Engineer: The target is a bacterial CHY-type domain-containing protein: MEKVYGFLVDNQGRCQHYHTDLDIIANRCQICNKLYSCFKCHDENELHSFEGFDFNSNKLSVMCCVCGQEFSYKIYSELTNCPSCKSAFNPRCKLHKNIYTKATN

The starting antibody Fv, numbered sequentially along each chain, is: VH: EVQLVESGGGLVQPGGSLRLSCAASGFTISNYGIHWVRQAPGKGLEWVASILLRGGVIYYADSVKGRFTISADTSKNTAYLQMNSLRAEDTAVYYCARLNKTLLGTWDYWGQGTLVTVSS VL: DIQMTQSPSSLSASVGDRVTITCRASQSIAIVLAWYQQKPGKAPKLLIYSASSLQSGVPSRFSGSRSGTDFTLTISSLQPEDFATYYCQQPAKLPQTFGQGTKVEIK

Co-folded model of the target and the binder:
């Protein structure tokens, strides 16, 4: 399973900012190529702001921290749970689409 | 080289029990996941049970909850389905299938199946 | 539960025909859709995963496509060995569900 960065409170991607039972995903920054538990953890630990991939990119930019399954953000945005381990995602995390992805041009 | 071989099917009376085995070769069972799925004669496919995450997460279809138990023995590279309180509607060919995480949880390999007949 | 509505239930076609089978999911499953072929007395065999990706060893005459929650399996030129029943499956969300199957008979 790929390393997850941030101020983690467990081994399933929960951090000091977001730690409900459903907060199990990590997002990849395009600049540093690291998976972070949340954008706040990223911006507090890096010298650049979090930059996501284009929403329609097929890059693997989201990971389920329960089982290590990776997705493009577009695939993740259409799912309510991990297709591999069946763990439910936090539906409120998808409200951060504009933080974790960017529009093309 | 990937193979799944089911065994343990047979004829049993209603209320009886059977234990099915799914012997895996060509891969380590705990690194994937195993589903049991059944097909009644002349009918479609129905998911029954799953054992995931090195045996740490288990799911059952509502139709079998409380009656069936899925387990695995990693030393034998084998998954099991203990079927209790069997009913006529449990009559089916039972297959095991491998979950492949790199294929978004797709079931990429299936065993040949083992027939369970529940009849008086 | 996600219902997988598959059509047609059966069809008859000649060798060389183009065959199209459709499957509709009752809610979004992204591209998490598989197609299986099952011959009488045999286990299902994976043809297409992730809606449109061809499994290794499967002939290129098989293809899959997606439009929203509508999925299509196409056999571009039917061969005698393609007589079988075809199933779609969503392995995305519990309970994992299958379409009812499409029996393809060769004339």
């Amino acid at each position: 399973m790929e390393k997850v960065y941030g101020f983690l409170v467990d081994n399933q991607g929960r951090c000091q900012h977001y730690h409900t039972d459903l907060d199990i995903i990590a997002n990849r920054c395009q600049i540093c190529n690291k998976l972070y538990s949340c954008f706040k953890c990223h911006d507090e630990n890096e010298l650049h702001s979090f930059e996501g991939f284009d929403f329609n990119s097929n890059k693997l930019s989201v990971m389920c921290c329960v089982c290590g399954q990776e997705f493009s953000y577009k695939i993740y945005s259409e799912l309510t749970n991990c297709p591999s381990c069946k763990s439910a995602f936090n539906p409120r995390c998808k409200l951060h689409k504009n933080i974790y992805t960017k529009a093309t041009n | 080289e990937v193979q799944l071989v089911e065994s343990g099917g047979g004829l049993v009376q209603p209320g009886g029990s059977l234990r099915l085995s799914c012997a895996a070769s060509g891969f380590t069972i705990s690194n994937y996941g195993i589903h049991w799925v059944r097909q009644a004669p002349g009918k479609g496919l129905e998911w029954v049970a799953s054992i995931l995450l090195r045996g740490g997460v288990i799911y059952y279809a509502d139709s079998v909850k409380g009656r069936f138990t899925i387990s695995a023995d990693t030393s034998k590279n084998t998954a099991y389905l203990q079927m209790n309180s069997l009913r006529a509607e449990d009559t089916a060919v039972y297959y095991c299938a491998r979950l492949n995480k790199t294929l978004l949880g797709t079931w990429d390999y299936w065993g040949q199946g083992t027939l369970v007949t529940v009849s008086s | 539960d996600i219902q997988m509505t598959q059509s047609p239930s059966s069809l008859s076609a000649s060798v060389g025909d183009r065959v199209t089978i459709t499957c509709r999911a009752s809610q979004s499953i992204a591209i998490v859709l598989a197609w299986y072929q099952q011959k009488p007395g045999k286990a299902p065999k994976l043809l297409i995963y992730s809606a449109s990706s061809l499994q290794s060893g499967v002939p290129s005459r098989f293809s899959g496509s997606r439009s929203g929650t509508d999925f299509t399996l196409t056999i571009s030129s039917l061969q005698p060995e393609d007589f079988a029943t075809y199933y779609c499956q969503q392995p995305a969300k519990l309970p994992q569900t299958f379409g009812q199957g499409t029996k393809v008979e060769i004339k």

How does it sit?

Analyst: The heavy chain meets target Cys67, the strand residues Gln69 and Phe71, and the loop stretch Ser84 to Lys86. Light CDR1 covers target Ile75 and Glu78 in a helix, plus Leu79 and Pro83. Light framework Arg66 forms a salt bridge with that Glu78, and light CDR3 reaches target Asn81 and Lys86. All structures and outcomes here are model predictions, untested by experiment.

Engineer: Is binding gained or reduced with light Gln96Glu?

Analyst: Gained, by prediction. In CDR3, glutamine only rests against target Lys86. Glutamate keeps that contact and adds a salt bridge, which probably outweighs the backbone hydrogen bond lost between light Ala92 and target Asn81. This mutant becomes the working design.

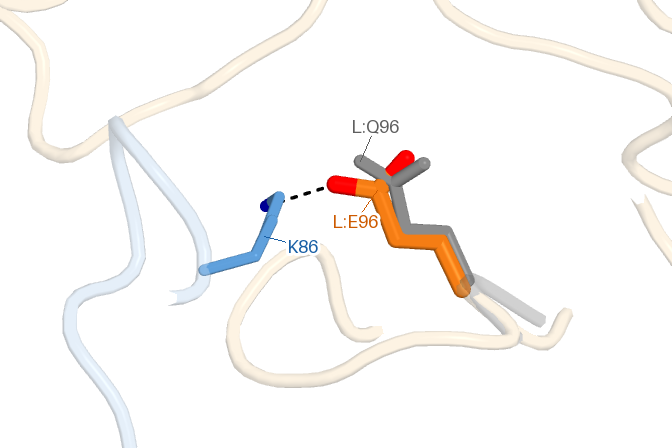
Light Gln96Glu beside target Lys86, with the old side chain gray, the new one orange and target residues blue. The close-ups each come from a single predicted structure, whose polar contacts are dashed; the text goes by what most predictions agree on, which may be fewer bonds.

Engineer: Does light Leu94Ala improve binding?

Analyst: No, it is a predicted regression, so leucine stays. This CDR3 residue lies against target Lys86, which alanine hardly reaches. Heavy Leu53 and Tyr59 also lose contacts with target Cys85, suggesting that the leucine steadies the wider interface.

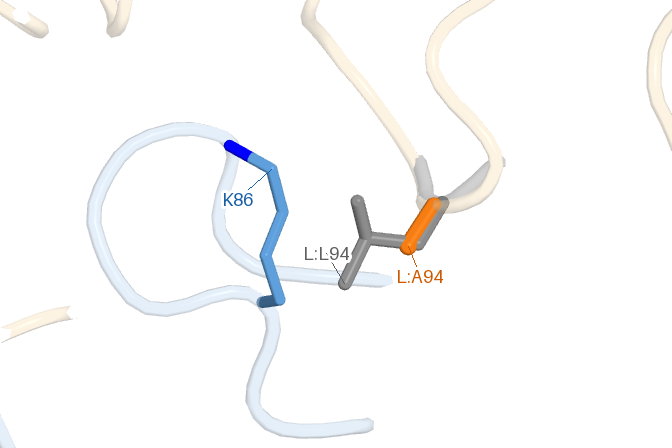
Light Leu94Ala near target Lys86.

Engineer: Would you expect heavy Leu52Val, Tyr59Phe and Leu104Arg together to destabilise the complex?

Analyst: Yes, severely, so they are dropped. In CDR2, Leu52 touches target Cys85, while Tyr59 hydrogen-bonds to its backbone and leans on target Lys86. In CDR3, Leu104 meets target Phe71. The mutant has no reliable modelled placement. Putting a charge into a hydrophobic contact could hurt, but no single mutation can be blamed.

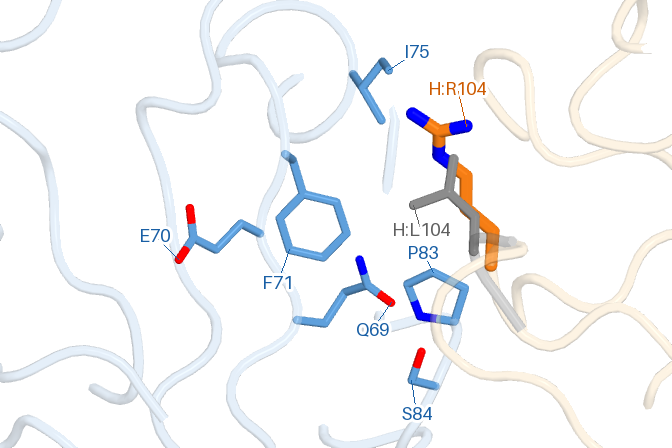
Heavy Leu104Arg, overlaid on the working design's pose, near target Gln69, Phe71 and Pro83.

Engineer: What happens to binding if I introduce heavy Gly105Pro?

Analyst: Predicted binding falls sharply, and the working design stands. This CDR3 glycine grazes target Pro83 and Ser84. Proline presses against that Pro83, but the antibody shifts, and heavy Leu52 and Leu53 come away from the target cysteines. The loop in its present form may not accommodate a rigid ring.

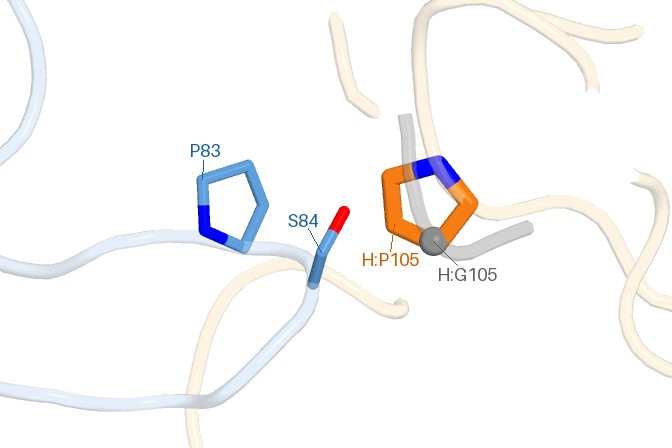
Heavy Gly105Pro beside target Pro83 and Ser84.

Engineer: Should heavy Val57Leu count as a gain-of-binding mutant?

Analyst: Yes, it is predicted to gain binding, and it joins the working design. Valine at this CDR2 position makes no lasting contact. Leucine, one carbon longer, reaches target Cys85, plausibly extending the nonpolar cover there.

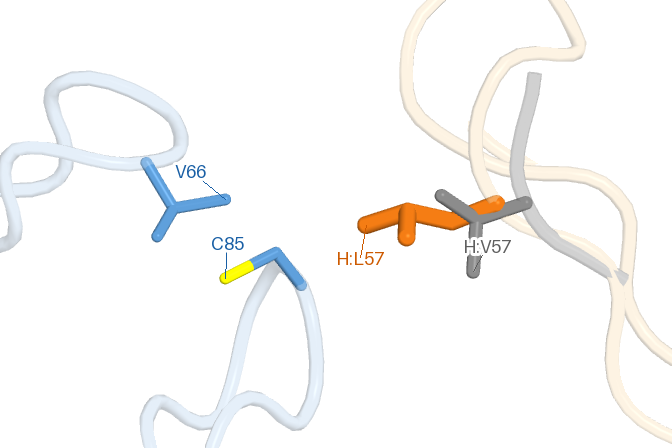
Heavy Val57Leu near target Val66 and Cys85.

Engineer: Does heavy Leu99Asp hold the target more firmly than the working design does?

Analyst: No, less firmly in the model, so it is set aside. The CDR3 leucine sits against target Ser84, which aspartate scarcely touches. Light Ala92 regains its hydrogen bond, but heavy Leu53 leaves target Cys67 and light Val32 leaves target Leu79. Lost packing may be the cost in this setting.

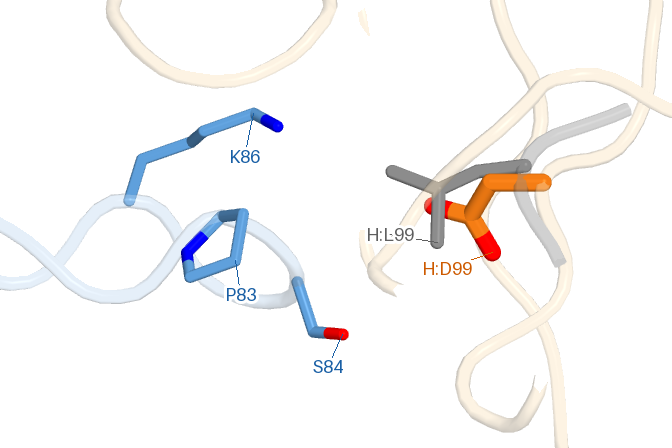
Heavy Leu99Asp near target Pro83, Ser84 and Lys86.

Engineer: Is binding gained or reduced when heavy Leu99Asp, Lys101Pro and Gly105Pro are combined?

Analyst: Gained, the prediction says, and all three enter the working design. Asp99 makes no stable contact. Lys101 hydrogen-bonded to the backbone of target Cys67 and touched target Gln69 and Ser84, whereas Pro101 only brushes that Gln69. Pro105 meets target Pro83, and light Ala92 and Lys93 gain hydrogen bonds to target Asn81 and Thr80, respectively.

Two of these mutations were setbacks alone, so context matters. The prolines may together set a suitable CDR3 shape, but Lys101Pro has no separate mutant, and the credit belongs to the group.

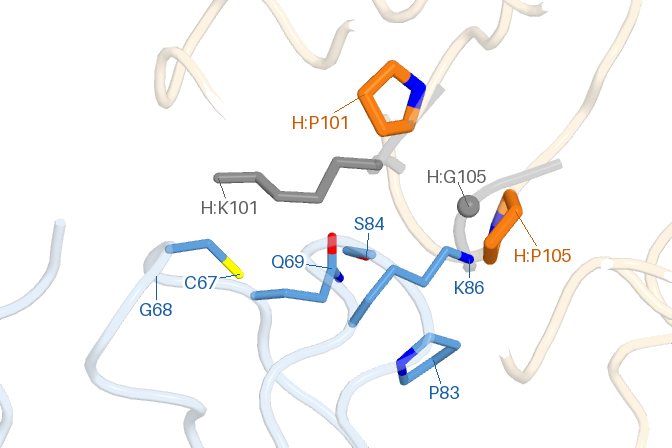
Heavy Lys101Pro and Gly105Pro near target Cys67, Gln69, Pro83 and Ser84.

Engineer: Is heavy Tyr59Ile an improvement?

Analyst: No, predicted binding regresses, and tyrosine stays. Isoleucine loses both the hydrogen bond to target Cys85 and the contact with target Lys86, probably because the shorter, branched side chain cannot span the gap.

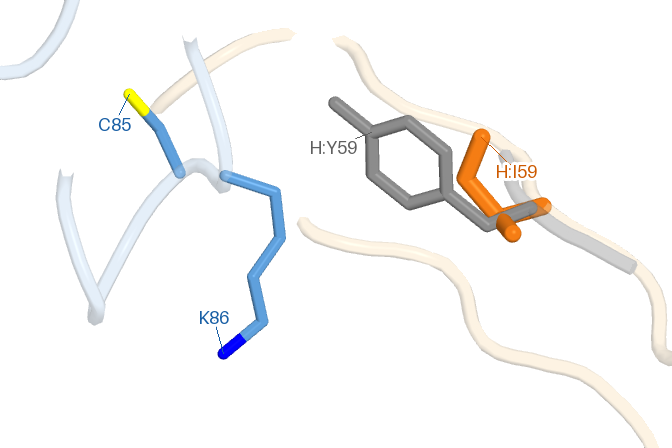
Heavy Tyr59Ile near target Cys85 and Lys86.

Engineer: Would heavy Leu52His, Leu57Ala and Tyr59Val destabilise the complex?

Analyst: Yes, the expected loss is large, and none is kept. All three original CDR2 residues contact target Cys85, and the mutant yields no trustworthy pose. Making one more polar and shrinking two may dismantle that patch, though their shares cannot be separated.

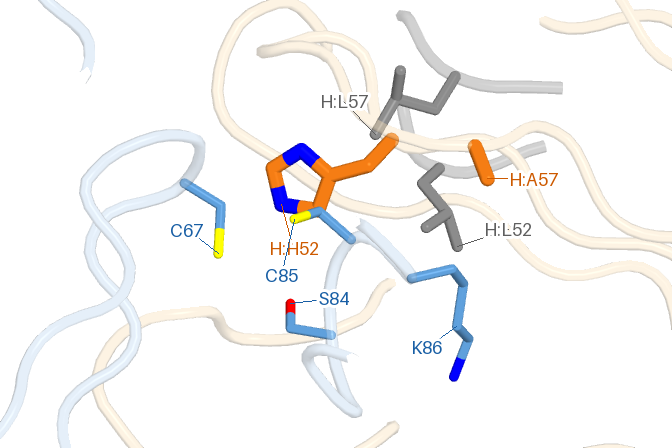
Heavy Leu52His and Leu57Ala near target Cys67 and Cys85.

Engineer: What if I introduce heavy Tyr59Phe alone?

Analyst: Predicted binding stays about the same, so the working design keeps tyrosine. Phenylalanine gives up the hydrogen bond to target Cys85 but still lies against target Lys86. Given the isoleucine result, the ring seems to matter more than the hydroxyl.

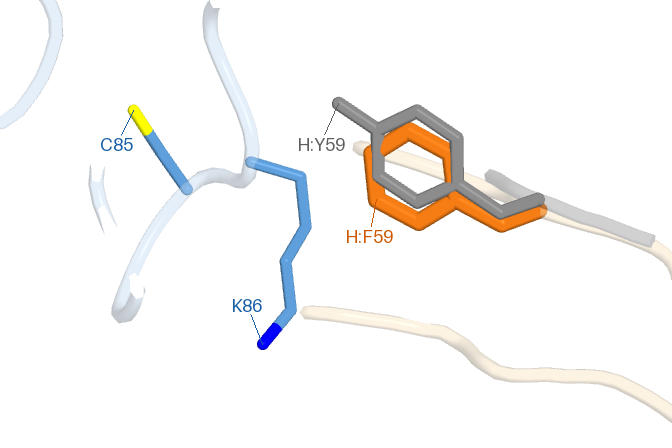
Heavy Tyr59Phe beside target Cys85 and Lys86.

Engineer: Do heavy Asp99Thr, light Val32Ala and light Pro91His together make a gain-of-binding mutant?

Analyst: No, they lose a great deal of predicted binding and are discarded. Heavy Thr99, like aspartate, has no persistent contact. Light Ala32 largely gives up valine's hold on target Pro83, while light His91 retains proline's backbone hydrogen bond to target Lys86. Heavy CDR3 gains some packing, but the light chain's hydrogen bonds to target Thr80 and Asn81 disappear. A reseated light CDR3 could be responsible, though no mutation is isolated.

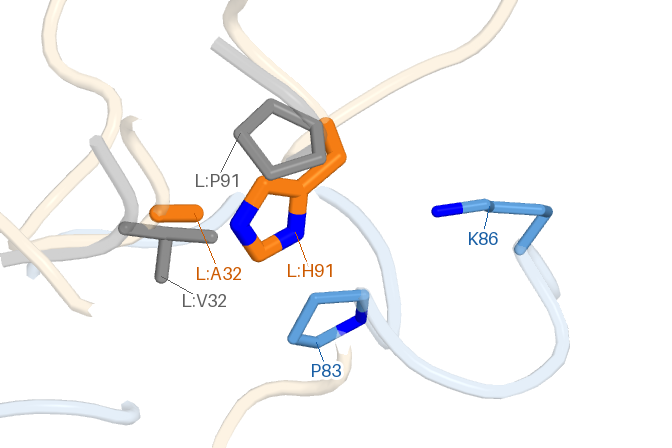
Light Pro91His and Val32Ala near target Pro83 and Lys86.

Engineer: Does light Glu96Arg leave the target more firmly bound?

Analyst: No, far less firmly by prediction, so glutamate remains. Its salt bridge partner is target Lys86, and with arginine the model finds no dependable pose. A bulky positive group probably repels the lysine, which fits the order of glutamate, then glutamine, then arginine.

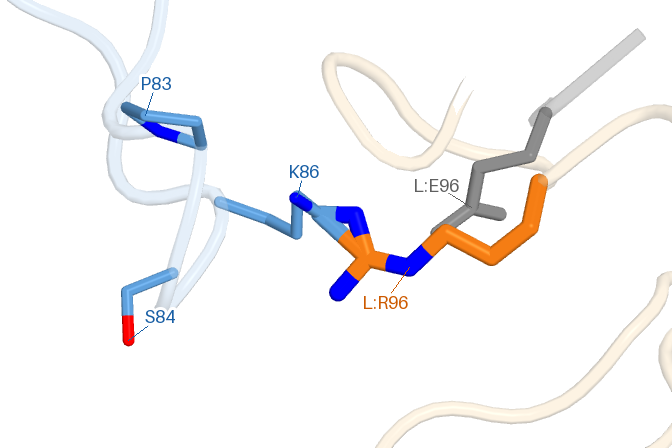
Light Glu96Arg near target Pro83, Ser84 and Lys86.

Engineer: Is binding gained or reduced with light Ile29Gly?

Analyst: Greatly reduced in the model, and isoleucine stays. Either residue only skims target Glu78 and Leu79, but the CDR1 neighbours rearrange. Light Ser28 loses its hydrogen bond to the Glu78 backbone, and light Ile31 replaces Ala30 against both target residues. Ile29 probably supports the loop from within.

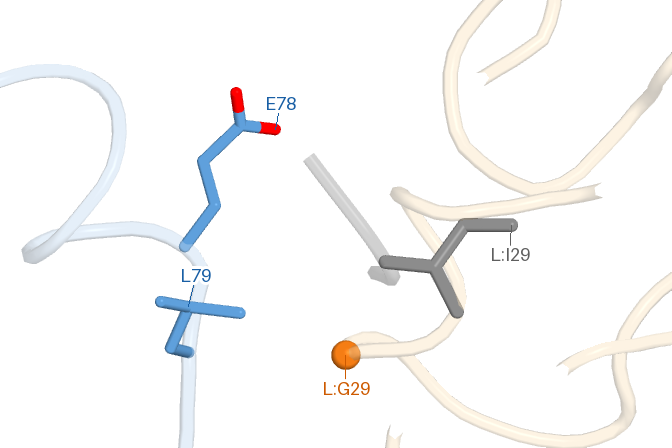
Light Ile29Gly near target Glu78 and Leu79.

Engineer: Does heavy Pro105Leu represent an improvement?

Analyst: No, it is a major predicted regression and is not adopted. Proline nestles against target Pro83, while the leucine mutant cannot be placed with confidence. Leucine may be too bulky, or this remodelled loop may depend on proline's backbone constraint.

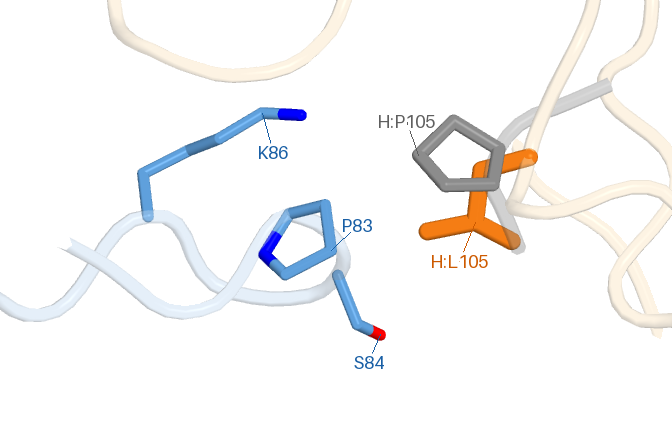
Heavy Pro105Leu near target Pro83, Ser84 and Lys86.

Engineer: Would you expect heavy Leu104Gly with light Ser28Met and Lys93Arg to destabilise the complex?

Analyst: Yes, that is likely, so the working design is unchanged. Heavy Gly104 abandons leucine's contact with target Phe71. Light Met28 touches target Glu78 but lacks serine's hydrogen bond, and light Arg93 stays against target Asn81 without lysine's bond to target Thr80. Any of these losses could contribute.

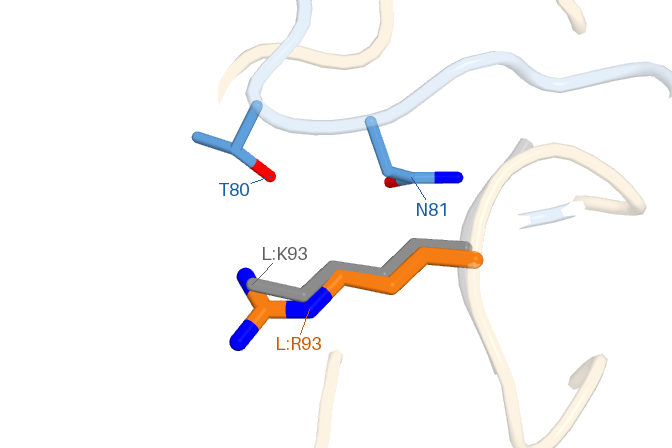
Light Lys93Arg beside target Thr80 and Asn81.

Engineer: What happens to binding with light Ala30Tyr?

Analyst: It is predicted to drop steeply, so alanine stays. This CDR1 residue fits against target Ile75, Glu78 and Leu79, and tyrosine keeps only the first two. Despite new contacts elsewhere, light Ser28, light Ile31 and heavy Leu104 lose theirs, suggesting that the ring is too large for the space.

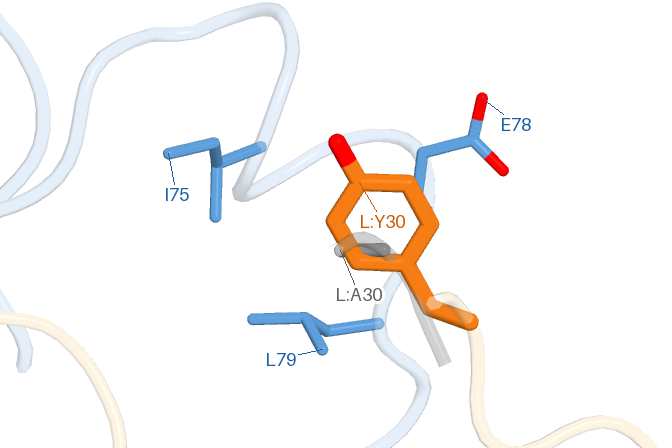
Light Ala30Tyr near target Ile75, Glu78 and Leu79.

Engineer: Which design is best overall?

Analyst: The one carrying light Gln96Glu and heavy Val57Leu, Leu99Asp, Lys101Pro and Gly105Pro. Its interface is confidently modelled, and its predicted binding is far better than at the start.

Its sequence is: VH: EVQLVESGGGLVQPGGSLRLSCAASGFTISNYGIHWVRQAPGKGLEWVASILLRGGLIYYADSVKGRFTISADTSKNTAYLQMNSLRAEDTAVYYCARDNPTLLPTWDYWGQGTLVTVSS VL: DIQMTQSPSSLSASVGDRVTITCRASQSIAIVLAWYQQKPGKAPKLLIYSASSLQSGVPSRFSGSRSGTDFTLTISSLQPEDFATYYCQQPAKLPETFGQGTKVEIK

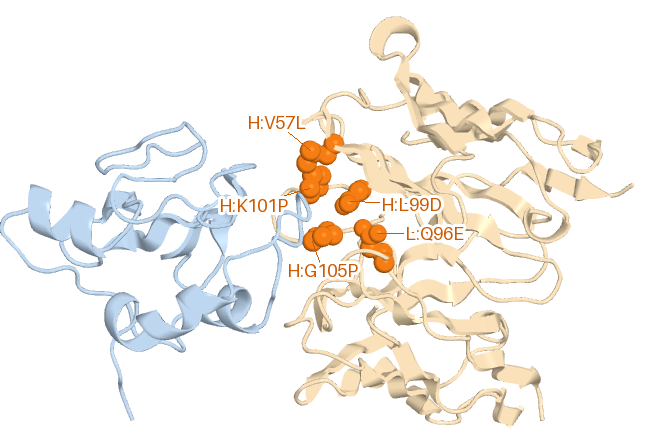
The final complex, with the target pale blue, the binder pale orange and side chains that differ from the start as orange spheres.

Engineer: So what does this target want from a binder?

Analyst: Around target Lys86, the predictions favor an acidic residue at light 96, leucine at light 94 and an aromatic ring at heavy 59. Target Cys85 suits leucine at heavy 57, alongside heavy Leu52. At target Pro83, they favor heavy Pro105, but only as part of the combination with heavy Asp99 and Pro101. Near the target helix, light 30 does better small, with light Ile29 supporting the loop. Heavy Leu104 against target Phe71 and the light chain's hydrogen bonds to target Glu78, Thr80 and Asn81 look worth preserving, though that evidence is less direct.

The predictions argue against positive charge facing target Lys86, bulk at light 30, glycine at light 29, leucine at heavy 105, and judging heavy CDR3 mutations only one at a time.